The target was a DNA-binding transcriptional regulator of the MarR family: MTDIPALKLKNQVCHSLYSATNALIRAYRPVLDRLGLTYAQYLVMLALWDEDTVIIKNLVQRTRFDAGTLTPILKRLESKALVTIAKSSGDSRQKVIVLTPQGKALADRARKTPDNITRQIAMAPEDAQQLKALAEQLYTLINNNLLENDTE

The starting design was a 92-residue minibinder: DEAERLFREFRQEADQARIEQDQILAESGLSPAAAERIKRQFYQQVAQLIADTYHTLREARRNGDTNLRQYAENKTKLAQLMPAFRQQVANQ

Folding the sequences together gives this model.
Amino acid sequence: MTDIPALKLKNQVCHSLYSATNALIRAYRPVLDRLGLTYAQYLVMLALWDEDTVIIKNLVQRTRFDAGTLTPILKRLESKALVTIAKSSGDSRQKVIVLTPQGKALADRARKTPDNITRQIAMAPEDAQQLKALAEQLYTLINNNLLENDTE
Amino acid sequence: DEAERLFREFRQEADQARIEQDQILAESGLSPAAAERIKRQFYQQVAQLIADTYHTLREARRNGDTNLRQYAENKTKLAQLMPAFRQQVANQ
């Protein structure tokens, strides 16, 4: 008998979160395909639509992607003419990320995406708010208690 | 604050210049390869001015300094890009 309750998949919170995240990303796929964006690219664009003209360190903080993850995403967005990775004329090494006119205009085409997905899921608003709060709490706990030493 | 307002003004002018350049290139009759090369060159010139102006205004805010001369120079450089671009297209 190898019944080990702690190892049962149905008891794993991490599997529930992973499954829900993947289902959510699949739900976004048809809309994001029309926008020409992957989900990771969409998250970066969301940050830039809120505030562009920022250095990469700002995007690291806002998206929670590390710089190594962001750089390929930003280069792909630049190749799509949605952003410009701008370097100053001096010897400054801080590049600035700026939306192009096309990248700025894409926000209008994306405007209804969050509401359409939310309506299709049809989760009660109170439950959706609680889910967001718990997910943020989990992120903060993991980041502060388990991963903080790795930033050194 | 004033640095943020000045940067928004600069940014709006830069965006309009890129839109206008794209329109001129679309009407130019240039080959697709030549138009794309000129477009990329112009985008790089505008992007450099955006980065220069971003850093100029952040340094002025940080230091409590009014670095308005450098901002005004950058505005002039931006405005001069369109005549230079039109000349470049005319010379093709």

The site comprised target strand residues Thr84, Ala86, Val96 and Val98, loops around Thr53 and Ser89, and a helix bearing Pro101 and Lys104. The binder's first helix reached target Thr53 and Pro101, while its second lay across the strands. All structures and binding outcomes described here came from computation, not measurement. Each mutant was built on and compared with the template, meaning the best design up to that point.

## Mutant 1

Changing binder aspartate 15 to valine and isoleucine 19 to methionine gave a far poorer predicted binder. In the template's first helix, Asp15 had grazed target Pro101 and Lys104, and Ile19 had rested against Pro101. The mutant could not be placed reliably, so its contacts were unknown. Removing a negative charge near the target lysine may have contributed.

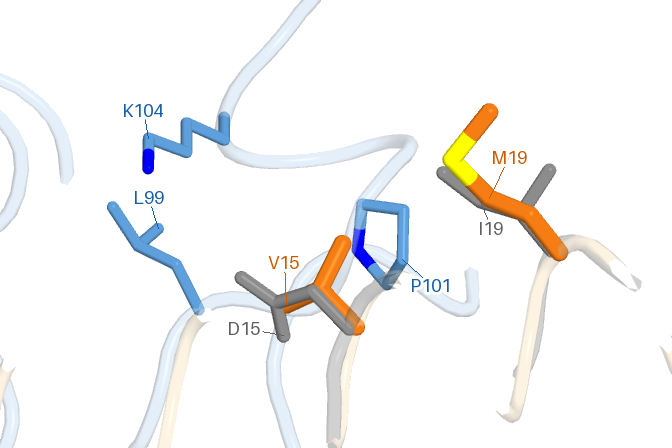
Aspartate 15 to valine and isoleucine 19 to methionine are overlaid on the template's pose, with old side chains gray, new ones orange, and target Leu99, Pro101 and Lys104 blue. Dashes in these pictures mark polar contacts in a single prediction; some don't hold up in repeat predictions, and the text doesn't count them.

## Mutant 2

With aspartate 15 to valine and aspartate 52 to tyrosine, the binder came out far behind in the prediction. Binder Asp52, in the second helix, had touched target Ser88 and hydrogen-bonded to Ser89. No dependable complex emerged. A bulky ring may have suited this polar loop badly, but the valine could equally have been responsible.

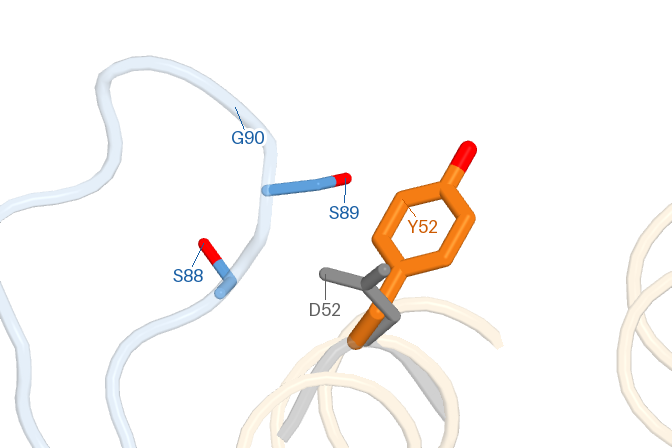
Aspartate 52 to tyrosine is overlaid on the template's pose beside target Ser88, Ser89 and Gly90.

## Mutant 3

The replacement of alanine 34 to valine left the prediction essentially level, and it was not kept. Neither side chain at this second-helix position touched the target consistently. Binder Arg40 gained a hydrogen bond to the backbone of target Ser79, without evident benefit.

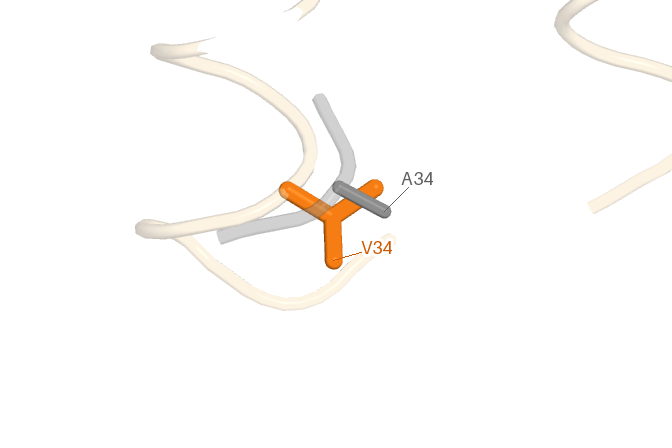
Alanine 34 to valine is shown, with no target residue near enough to draw.

## Mutant 4

Changing isoleucine 19 to tryptophan roughly tied with the template, which stayed in place. Isoleucine had leaned on target Pro101, whereas tryptophan found no lasting partner. That contact therefore seemed dispensable, pointing suspicion toward position 15 in mutant 1.

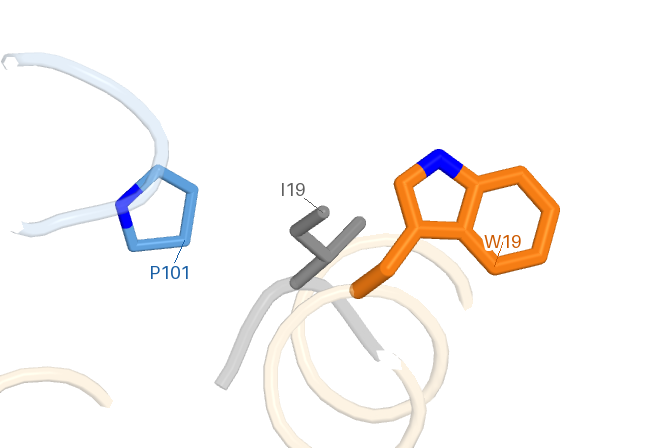
Isoleucine 19 to tryptophan appears beside target Pro101.

## Mutant 5

The mutant carrying arginine 18 to lysine and isoleucine 50 to asparagine was greatly inferior by the score. Binder Arg18 had met target Pro101 from the first helix, and Ile50 had covered target Val98 from the second. The new binding geometry was uncertain. Since lysine preserved the charge, putting a polar amide against hydrophobic Val98 seemed the likelier cause.

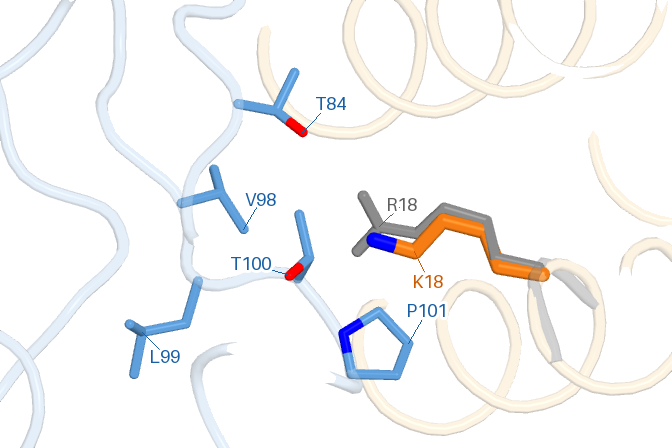
Arginine 18 to lysine is superimposed on the template's pose near target Thr84, Leu99 and Pro101.

## Mutant 6

Together, arginine 11 to lysine and tyrosine 54 to phenylalanine made a better predicted binder, which became the template. In the first helix, Lys11 preserved the salt bridge to target Asp52 and touched Val98, while giving up arginine's hydrogen bond to Thr53 and its proximity to positively charged Lys104. In the second, Phe54 met target Thr53, Ile55 and Val96 just as tyrosine had, suggesting that the hydroxyl was unnecessary. Neither replacement was tested alone.

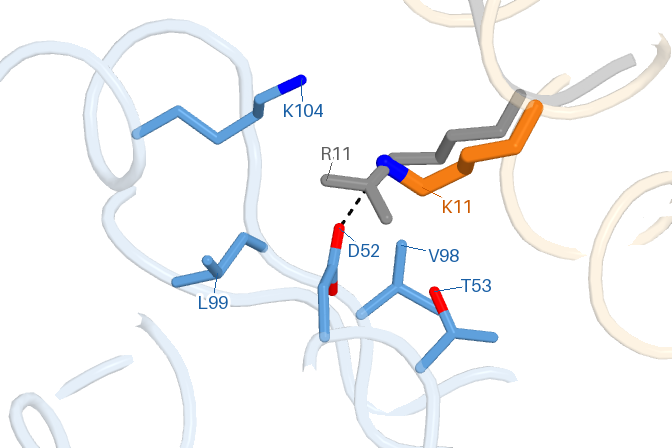
Arginine 11 to lysine is shown among target Asp52, Thr53, Val98 and Lys104.

## Mutant 7

Replacements of histidine 55 to aspartate and arginine 58 to phenylalanine, both in the second helix, came out behind in the prediction. His55 had lain against target Arg93, Gln94 and Val96 and hydrogen-bonded to the Gln94 backbone. Aspartate instead touched target Ser88 and bonded to Ser92, while Phe58 lost arginine's faint contacts with target Ile55 and Gln94. Binder Phe54 also left target Val96, so the histidine ring may have helped to seat this region.

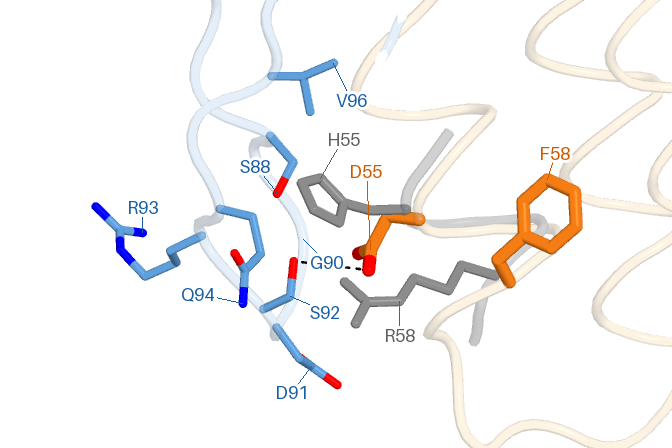
Histidine 55 to aspartate and arginine 58 to phenylalanine appear with target Ser88, Ser92, Arg93, Gln94 and Val96.

## Mutant 8

Changing binder alanine 51 to leucine and aspartate 52 to asparagine produced a much poorer predicted binder. In the second helix, the Ala51 methyl group had fitted against target Ala86 and Val96, and its neighbour had hydrogen-bonded to target Ser88 and Ser89. No trustworthy placement was found. Leucine may have been too large for such a close approach.

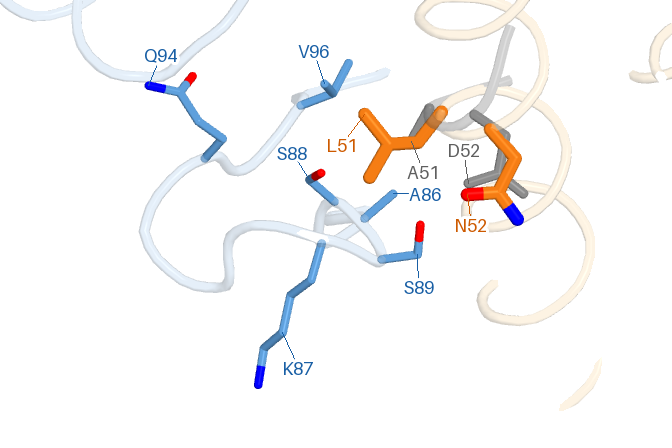
Alanine 51 to leucine and aspartate 52 to asparagine are shown with target Ala86, Ser88, Ser89 and Val96.

## Mutant 9

The combination of aspartate 15 to isoleucine and tyrosine 43 to arginine fell far behind in the prediction. In this template, Asp15 had formed a salt bridge with target Lys104, and second-helix Tyr43 had rested on target Thr100 and Pro101. The mutant had no convincing position on the target. Loss of the charge pair, the aromatic packing or both could have explained this.

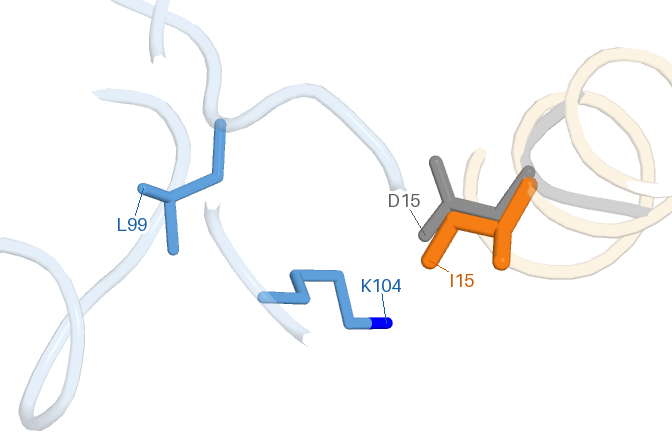
Aspartate 15 to isoleucine is overlaid on the template's pose near target Leu99 and Lys104.

## Mutant 10

Pairing alanine 51 to leucine with glutamate 59 to arginine proved far inferior by the score. Ala51 had nestled against target Ala86 and Val96, and Glu59, farther along the same helix, had formed a salt bridge with target Arg93. Crowding by leucine and repulsion between arginines were both plausible, though no reliable complex was available to show either.

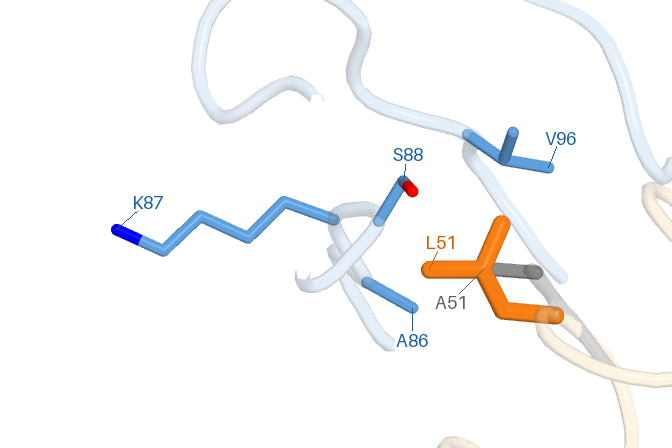
Alanine 51 to leucine appears with target Ala86, Lys87, Ser88 and Val96.

## Mutant 11

The single replacement of alanine 47 to glycine came out ahead in the prediction and was carried forward. Alanine had pressed on target Thr84, whereas glycine only brushed Thr84 and Ala86. These contacts did not explain the gain, and glycine usually destabilizes helices. Removing the methyl group perhaps let the second helix settle more comfortably against the strand.

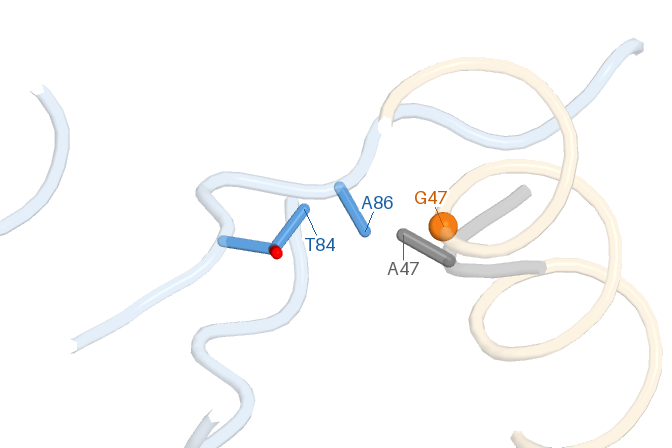
Alanine 47 to glycine is shown beside target Thr84 and Ala86.

## Mutant 12

With alanine 51 to leucine and phenylalanine 54 to tryptophan, the mutant was a far poorer predicted binder. Ala51 had contacted target Ala86, Ser88 and Val96, while Phe54 had covered target Thr53, Ile55 and Val96. The mutant's placement remained unresolved. Both replacements added bulk around the same valine and may have held the second helix away.

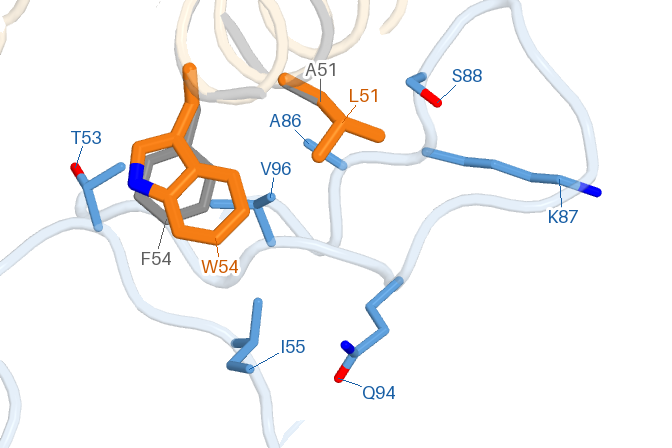
Alanine 51 to leucine and phenylalanine 54 to tryptophan are superimposed on the template's pose near target Thr53, Ile55, Ala86 and Val96.

## Mutant 13

The mutant with arginine 18 to leucine and glutamine 48 to aspartate was superior by the score and became the template. Leu18 stayed against target Pro101, a suitable nonpolar partner, but gave up arginine's hydrogen bonds to Thr84 and the Leu99 backbone. Second-helix position 48 exchanged contact with target Ser88 and Ser89 for a hydrogen bond to the Lys87 backbone. Elsewhere, binder Arg40 gained bonds to the backbone of target Glu78 and Ser79, and binder Lys11 shifted from target Val98 to Thr53. The benefit may have reflected this wider adjustment and could not be assigned to either replacement.

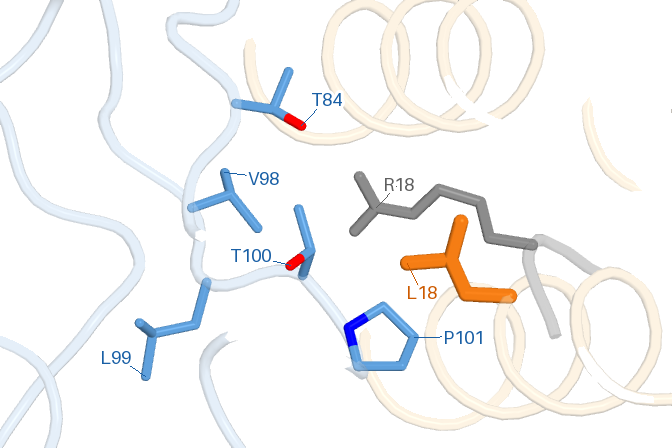
Arginine 18 to leucine appears with target Thr84, Leu99, Thr100 and Pro101.

## Mutant 14

Changing alanine 51 to serine and histidine 55 to aspartate put the design far behind in the prediction. Ala51 had touched target Ala86, Lys87 and Val96, and His55 had engaged target Arg93, Gln94 and Val96. No credible arrangement emerged. Serine is small, so its polarity may have mattered, although Asp55 had also featured in an earlier setback.

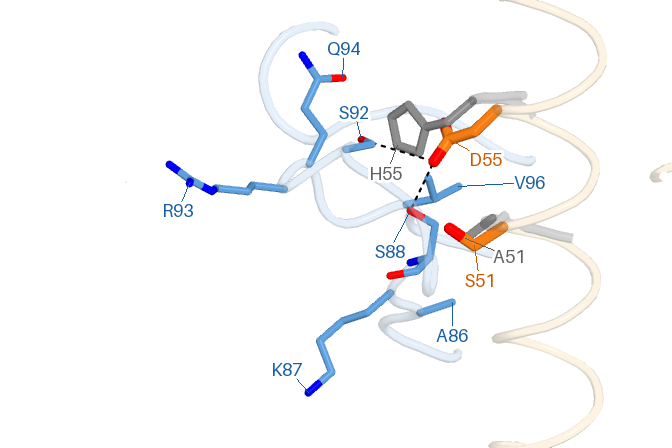
Alanine 51 to serine and histidine 55 to aspartate are shown with target Ala86, Arg93, Gln94 and Val96.

## Mutant 15

Binder replacements of aspartate 52 to glutamate and phenylalanine 54 to lysine were inferior by the score and were not kept. The aspartate had hydrogen-bonded to target Ser88 and paired with Arg93, whereas the longer glutamate bonded to Ser89. Lys54 traded the ring's contact with target Val96 for hydrogen bonds to the backbone of target Asp52 and Thr53. The new bonds apparently did not repay the lost salt bridge and nonpolar packing.

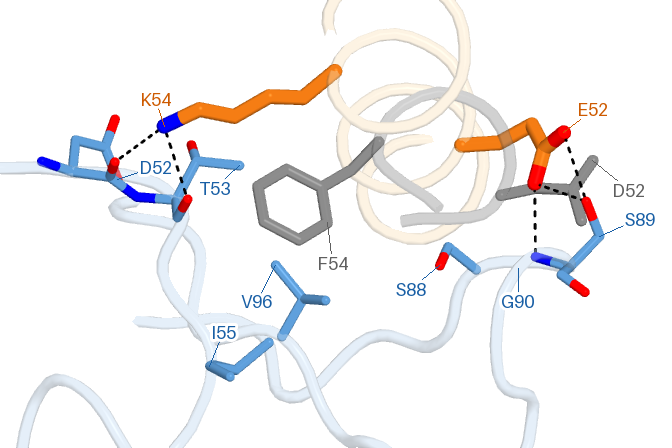
Binder aspartate 52 to glutamate and phenylalanine 54 to lysine appear with target Asp52, Thr53, Ser88, Ser89 and Val96.

## The final design and its lessons

The best design was mutant 13, a far better predicted binder than the start: DEAERLFREFKQEADQALIEQDQILAESGLSPAAAERIKRQFYQQVGDLIADTFHTLREARRNGDTNLRQYAENKTKLAQLMPAFRQQVANQ

It carried Lys11, Leu18, Gly47, Asp48 and Phe54, and its interface was predicted with confidence.

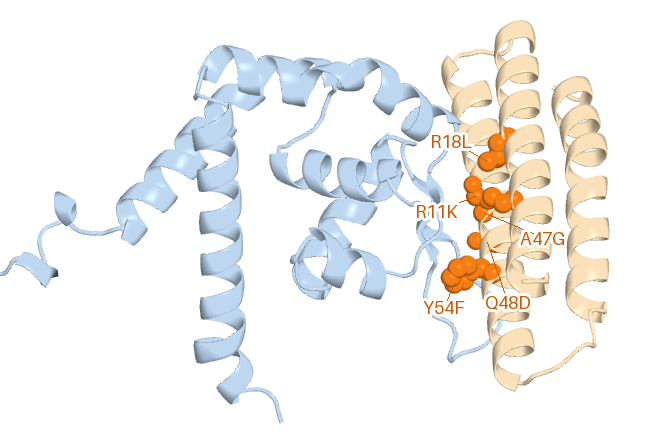
The final complex shows the target in pale blue and the binder in pale orange, with side chains that differ from the start as orange spheres.

The predictions favored a second helix fitted closely to the target strands, with small residues at binder positions 47 and 51, hydrophobic Ile50 against target Val98, and the rings of Phe54 and His55 against target Val96. Binder Leu18 and Tyr43 supplied nonpolar surfaces for target Pro101. Around this core, the favored design matched charges: binder Lys11 with target Asp52, binder Asp15 with target Lys104, and binder Asp52 and Glu59 with target Arg93. Binder Arg40, Gln44 and Asp48 added hydrogen bonds to the target backbone.

The predictions disfavored mutants with a larger or polar residue at binder position 51, a hydrophobic residue at 15, or a charged side chain in place of the ring at 54 or 55. Those lessons rested on paired replacements, and only the gain from Gly47 was isolated.